Shaping a minibinder for a Streptomycetaceae carrier domain protein

The site on this carrier domain-containing protein from Streptomycetaceae posed a mixed chemical problem. Leucine and valine side chains lay along a helix among glutamates, with serines and lysines nearby. A binder covering such a surface has to bury nonpolar groups while leaving polar ones either a partner or access to water.

Target sequence: MATAEQTAAVPPTDQLSGLIAEVLGVPGAELTEDSGPGVLEAWTSLKHVEVVVVLEEHYGVALSSREIKGITSIAGLRGLLAAKGVAGVAP

Starting binder sequence: STPREQAELLTRVIRKAEATLKDLAKGIPRMTERAKEEVRIFITGIRDQFIARIRRLGLEGFPELMRALDSFKGTLAEVLARLAQ

Predicted starting complex, target first:
Amino acid sequence: MATAEQTAAVPPTDQLSGLIAEVLGVPGAELTEDSGPGVLEAWTSLKHVEVVVVLEEHYGVALSSREIKGITSIAGLRGLLAAKGVAGVAP
Amino acid sequence: STPREQAELLTRVIRKAEATLKDLAKGIPRMTERAKEEVRIFITGIRDQFIARIRRLGLEGFPELMRALDSFKGTLAEVLARLAQ
């Protein structure tokens, strides 16, 4: 019986989702491509900046204030990172 | 993670928030009143979240973190004044 108690047992499907789940402190299974600030309760304003810092450091990229403000979903974030030349972030 | 690692990460987060706020402030002359209100809510909310996280984790003893918080609070006060007029 894989119990309903496996709240954090399902790992994220990819590296990006895994990093975000870790920063937000949620199970990867709670994330969808539509997850984002103002949609997922755990994705507070503080966590949003924290996600940005972690991703900038991990991928070696820099996000502008306009780009940071414009991130509304994981799908949008994938597109932004891909546009900056990050490999392997497309779904 | 250790308290030191927590303080170091939070310091980088505060510095990023401050840089972002300074950049957003360049656009204040062209903001609608609704946009200004959204910025005001965001920056005061995140200040309170920084203070609460530092207190909850007991990180007041890390001087670089406290300097980052003080710098952010100063920038916040300046930006709030510009949003008012």
């Amino acid at each position: 019986m894989a119990t309903a108690e496996q709240t954090a047992a399902v790992p994220p499907t990819d590296q990006l989702s895994g990093l975000i789940a870790e920063v937000l402190g949620v199970p990867g299974a709670e994330l969808t491509e539509d997850s984002g600030p103002g949609v997922l309760e755990a994705w507070t304003s503080l966590k949003h900046v924290e996600v940005v810092v972690v991703l900038e450091e991990h991928y070696g990229v820099a996000l502008s204030s306009r780009e940071i403000k414009g991130i509304t979903s994981i799908a949008g974030l994938r597109g932004l990172l891909a546009a900056k030349g990050v490999a392997g972030v497309a779904p | 993670s250790t308290p030191r690692e927590q303080a170091e990460l939070l310091t980088r987060v505060i510095r990023k928030a401050e840089a972002t706020l300074k950049d957003l402030a360049k656009g204040i002359p062209r903001m609608t009143e609704r946009a200004k209100e959204e910025v005001r809510i965001f920056i005061t909310g995140i200040r309170d979240q920084f203070i609460a996280r530092i207190r909850r984790l007991g990180l007041e003893g890390f001087p670089e973190l406290m300097r980052a918080l003080d710098s952010f609070k100063g920038t916040l006060a300046e930006v709030l004044a510009r949003l008012a007029q």

The 85-residue binder met the target with two helices. The first faced target V49, V53, the neighboring glutamates and S65, while the second lay mainly against target S45 and L46. Each round compared a variant with the current lead, initially the starting design. All structures and effects described here were predicted, and none came from a binding measurement.

1. The first round combined A17W/T20V in the first helix, where A17 had grazed target V49 and T20 had rested against target S65. Predicted binding was much weaker, and the variant could not be placed reliably on the target. Tryptophan may have been too bulky for the space around alanine, although the two replacements were not separated.

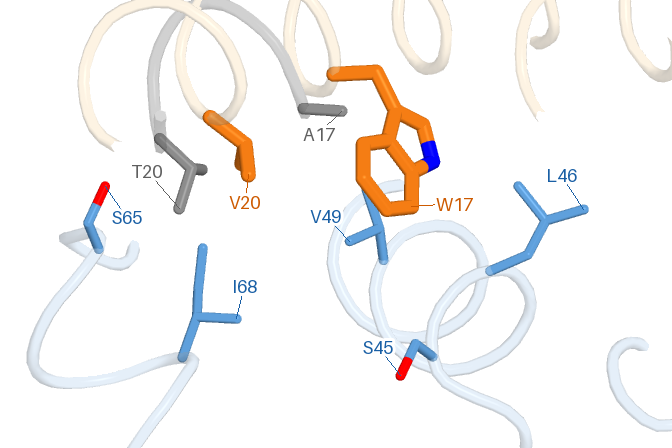
A17W/T20V is shown near target L46, V49 and S65, with old side chains in gray, new ones in orange and target residues in blue. Throughout, dashed lines are the polar contacts of just the one model drawn; some don't hold up in repeat predictions, and the text doesn't count them.

2. K16H replaced a first-helix lysine that had lain across target V49 and V53, formed a salt bridge with target E56 and hydrogen-bonded to the backbone of target L63. A large predicted loss followed, with no dependable model of the complex. Histidine, shorter and mostly neutral, probably could not supply a positive charge at the same reach.

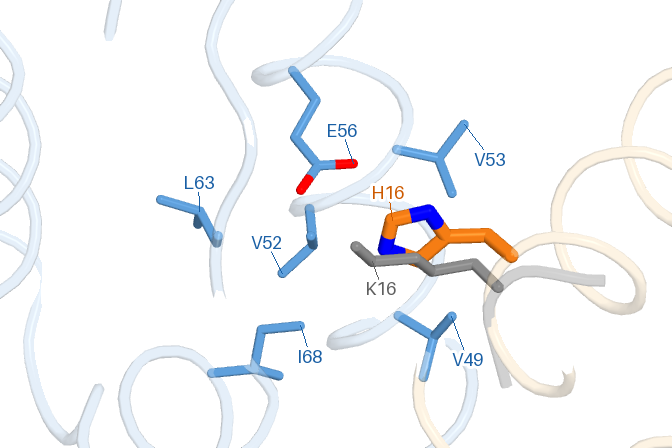
K16H is shown with target V49, V53, E56 and L63.

3. D23T changed an aspartate farther along the first helix that had touched target S65 and hydrogen-bonded to it. This variant was predicted to bind far more weakly, and its position on the target was uncertain. Threonine can form hydrogen bonds, but its hydroxyl was likely a poor substitute for a charged acceptor here.

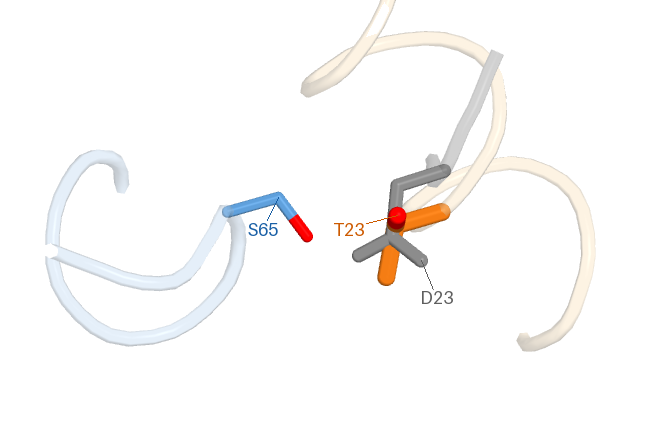
D23T is shown beside target S65.

4. L24E/I43F altered both helices. L24 had leaned on target S65, whereas I43 had made no lasting target contact. The pair brought a predicted gain and became the current lead. E24 only brushed target S65 and K69, and F43 had no steady partner on the target, but binder F42 now reached target V49. F43 might have adjusted how its helix sat, though this round alone could credit neither replacement.

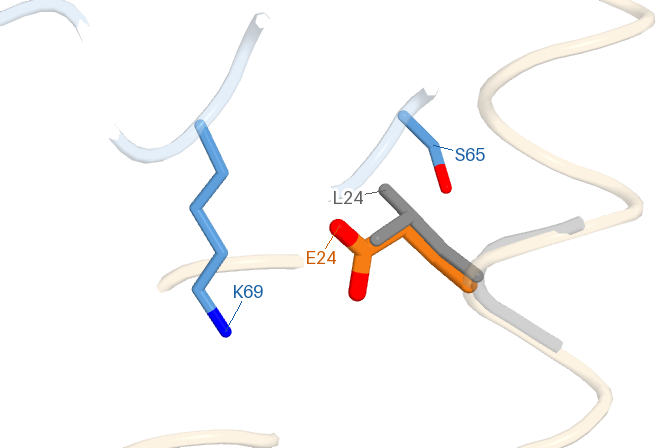
L24E is shown with target S65 and K69.

5. F42H/R53Y lay in the second helix. F42 had contacted target S45 and V49, while R53 had formed a salt bridge with target E50, close to the like charge of target K47. Predicted binding was about the same, and the lead stood. H42 merely grazed target S45, Y53 met target L46 and hydrogen-bonded to target K47, and binder Q49 lost its hydrogen bond to target T44. New contacts and relief of repulsion may have offset what was lost.

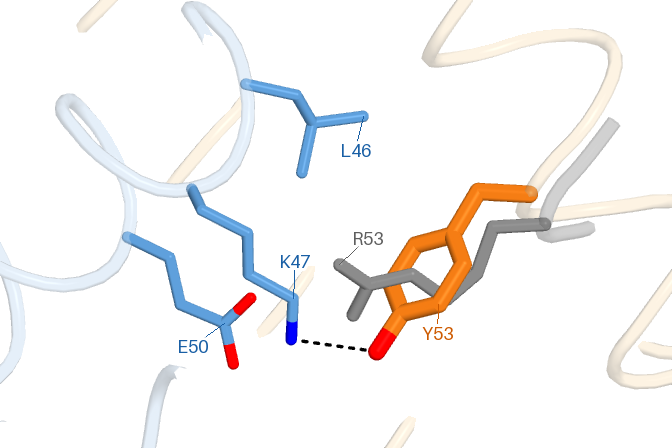
R53Y is shown among target L46, K47 and E50.

6. D23K/E24K reversed two adjacent charges. D23 had hydrogen-bonded to target S65, and E24 had skimmed target S65 and K69. The result was a large predicted loss. K23 scarcely reached target S65, and K24 had no steady contact. Binder T20, F42 and Q49 also lost their interactions with target S65, V49 and T44, respectively. Since lysine cannot accept a hydrogen bond as aspartate does, removal of D23 was a plausible cause.

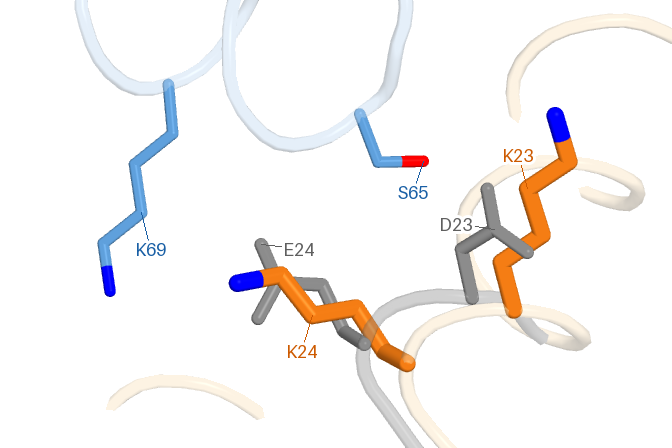
D23K/E24K is shown near target S65 and K69.

7. K16W/F42H replaced the lysine spanning target V49, V53, E56 and L63, together with the phenylalanine against target S45 and V49. Predicted binding weakened sharply, and no convincing bound arrangement emerged. F42H had been tolerated alongside R53Y, so suspicion fell mainly on exchanging the flexible, charged K16 for a bulky neutral ring.

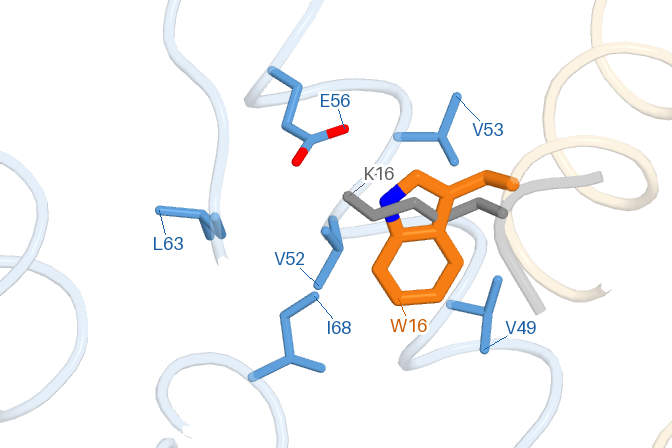
K16W is shown with target V49, V53, E56 and L63.

8. E24L restored the starting leucine in place of a glutamate that had lightly touched target S65 and K69. There was little predicted change, so the current lead kept E24. L24 settled against target S65 and binder A17 against target V49, while binder R12 lost its packing with target E57 and binder K16 its hydrogen bond to target L63. This variant differed from the start only by I43F, suggesting that I43F accounted for most of the gain in round 4.

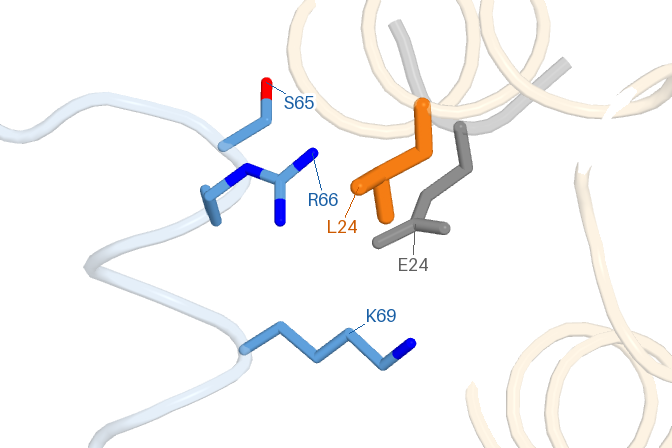
E24L is shown beside target S65, R66 and K69.

9. F50W enlarged a second-helix ring that had rested on target L46. The predicted loss was large. W50 still contacted that leucine, and binder E24 gained contact with target K69. However, binder Q49 lost its hydrogen bonds to target T44 and the L46 backbone, and binder K16 came off target V49. The larger ring probably kept neighboring side chains from seating closely.

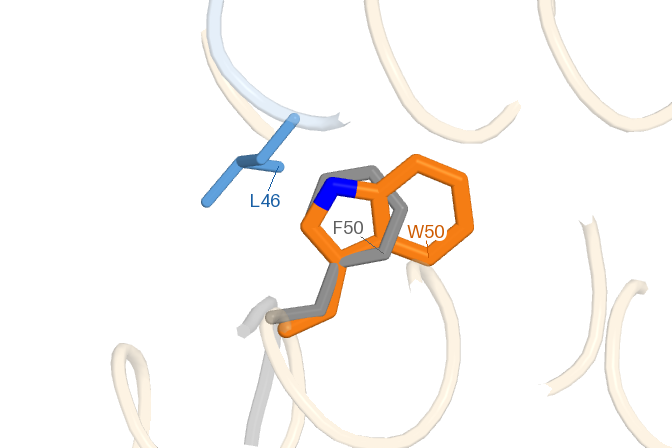
F50W is shown against target L46.

10. V13R/K16F changed successive turns of the first helix. V13 had nestled against target V49, E50 and V53, while K16 had shared those valines and reached target E56 and L63. Much weaker binding was predicted, with no trustworthy placement of the binder. Arginine may have crowded a largely nonpolar patch, and phenylalanine could make neither of lysine's polar bonds. Either replacement might have been enough.

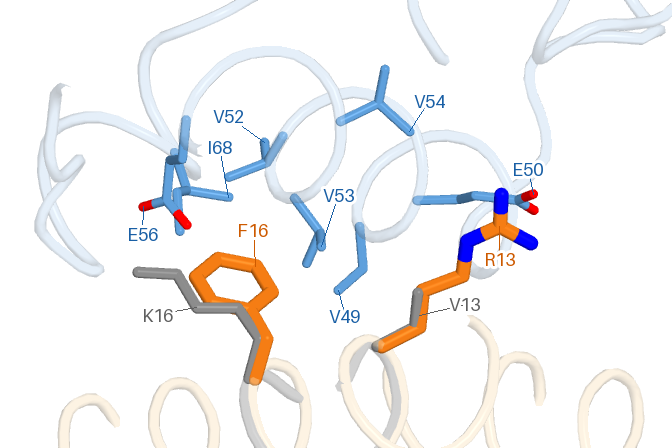
V13R/K16F is shown laid onto the earlier design's pose, near target V49, E50, V53 and E56.

11. F50A reduced the phenylalanine side chain on target L46 to a methyl group. Predicted binding was stronger, and this variant became the current lead. A50 still touched that leucine, and binder L9, L10 and A17 gained contacts with target E50, L46 and V49, respectively. Read with round 9, this suggested that bulk at position 50 held the binder away, whereas alanine let the first helix settle closer.

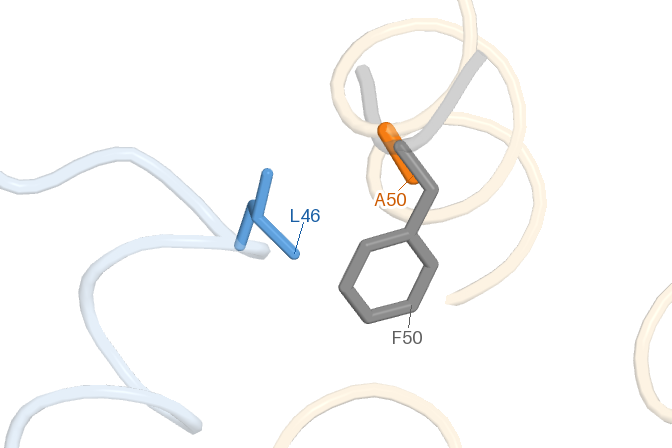
F50A is shown against target L46.

12. I46V/R47K made two conservative replacements in the second helix. Binder I46 had covered target S45 and L46, and R47 had lacked a steady target contact. Predicted binding hardly moved, and neither was carried forward. V46 kept the same partners, binder K47 stayed off the target, and binder Q49 gained a hydrogen bond to the backbone of target S45. Valine apparently supplied enough nonpolar surface.

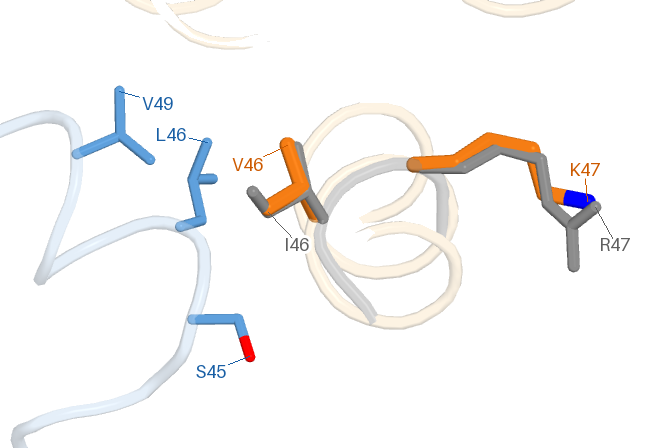
I46V/R47K is shown with target S45, L46 and V49.

13. L10S put a small polar residue in place of a first-helix leucine that had touched target L46. Neither a gain nor a loss was predicted, leaving the lead in place. S10 made no persistent target contact, so the contact made by L10 was probably dispensable.

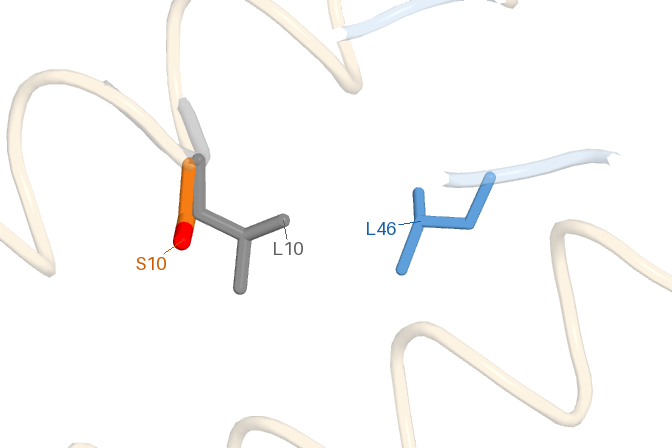
L10S is shown near target L46.

14. E24K reversed the charge of the residue that had brushed target S65 and K69. The variant was predicted to bind about as well as the current lead and was not adopted. K24 grazed target K69, binder F42 gained contact with that lysine, and binder Q49 hydrogen-bonded to the backbone of target S45. This tolerance pointed to D23K as the main problem in round 6, although the lead had since acquired F50A.

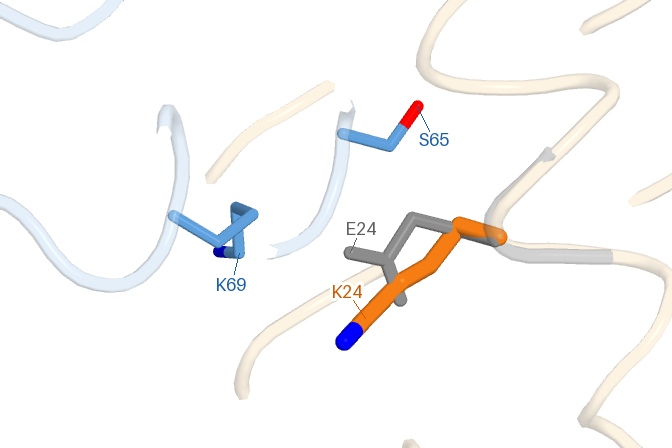
E24K is shown with target S65 and K69.

15. K16R/I46F replaced the lysine that had engaged target V49, V53, E56 and L63, and the isoleucine on target S45 and L46. Predicted binding stayed level, and the lead was retained. R16 preserved all of lysine's interactions, consistent with a need for a long, positive side chain. F46 additionally reached target V49, and binder Q49 added interactions with target T44 and S45. Binder L9, L10 and A50 lost their target contacts, perhaps cancelling any benefit.

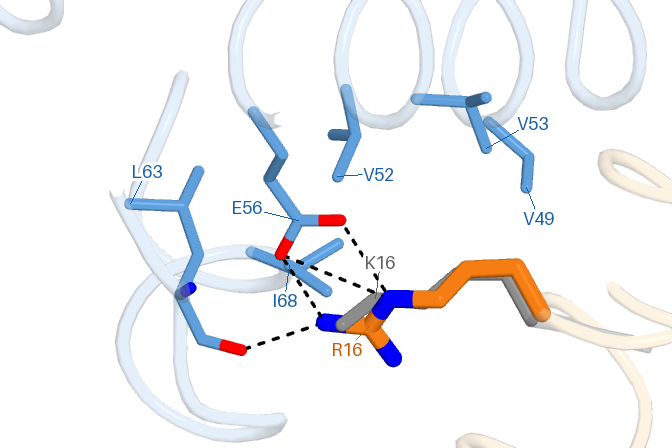
K16R is shown with target V49, V53, E56 and L63.

16. A52E added a negative charge at a second-helix position that had no regular contact with the target. The predicted effect was negligible, so the lead kept alanine. E52 also stayed clear and probably faced solvent. Binder Q49 gained the hydrogen bond to the backbone of target S45, which had appeared in other variants without evident benefit.

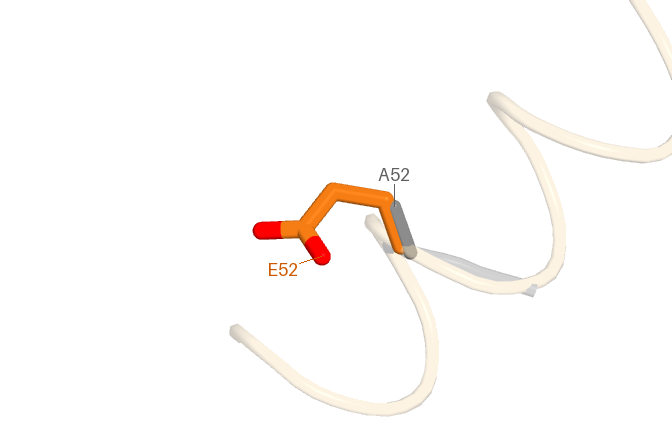
A52E is shown with no target residue close enough to be drawn.

17. A19L/G45R enlarged a small residue in each helix. A19 had skimmed target S65, and G45 had just reached target S45. Predicted binding was essentially unchanged, and the pair was set aside. L19 had no steady contact, and R45 still only grazed target S45. Binder E24 came against target S65, while binder Q49 traded its hydrogen bond to target T44 for one to the target S45 backbone. Both positions seemed to lie at the rim, with room to spare.

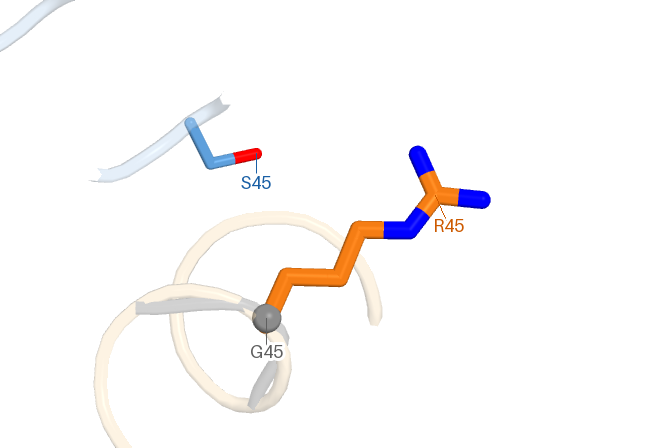
G45R is shown beside target S45.

18. T20Y placed an aromatic ring where a first-helix threonine had rested on target S65. Similar binding was predicted, and the current lead remained. Y20 extended across target S65, I68 and K69, but binder K16 lost its hydrogen bond to target L63, and binder A50 and R53 lost contact with target L46. The extra surface covered in one place may have been paid for by a looser fit elsewhere.

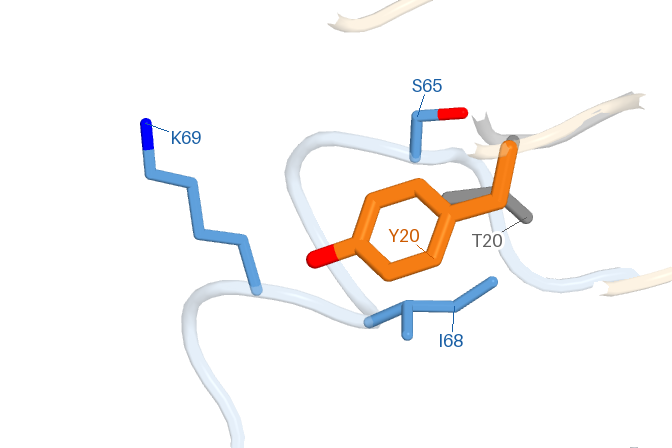
T20Y is shown with target S65, I68 and K69.

The best design overall was the lead from round 11, carrying L24E/I43F/F50A. Its predicted binding was far stronger than that of the start, and its interface was modelled with confidence.

Final binder sequence: STPREQAELLTRVIRKAEATLKDEAKGIPRMTERAKEEVRIFFTGIRDQAIARIRRLGLEGFPELMRALDSFKGTLAEVLARLAQ

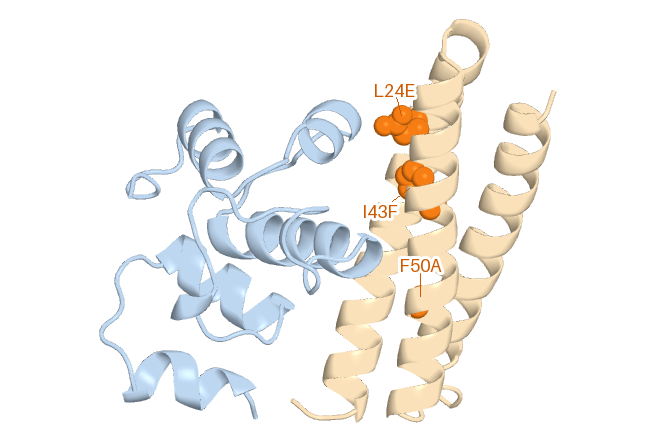
The whole final complex is shown with the target in pale blue, the binder in pale orange and the side chains that differ from the start as orange spheres.

On the binder's first helix, the predictions favored a long, positive side chain at position 16, able to cross target V49 and V53 and reach target E56 and the L63 backbone. They also favored aspartate at 23 as the partner of target S65. Compact nonpolar residues at 13 and 17 suited the target's valines, though these positions were changed only in pairs with others. Binder R12 and R53 supplied salt bridges to target E57 and E50.

On the second helix, the predictions favored a close fit around target L46: alanine at binder position 50, a nonpolar residue at 46, and Q49 hydrogen-bonding to target T44 and the L46 backbone. Binder F42 covered target S45, H48 and V49, and phenylalanine at 43 appeared to help indirectly. Binder positions 10, 19, 24, 45, 47 and 52 tolerated the replacements tried on their own or with other tolerated changes. The predictions argued against aromatic residues at 16, removal of the aspartate at 23 and large rings at 50, and less certainly against arginine at 13 or tryptophan at 17.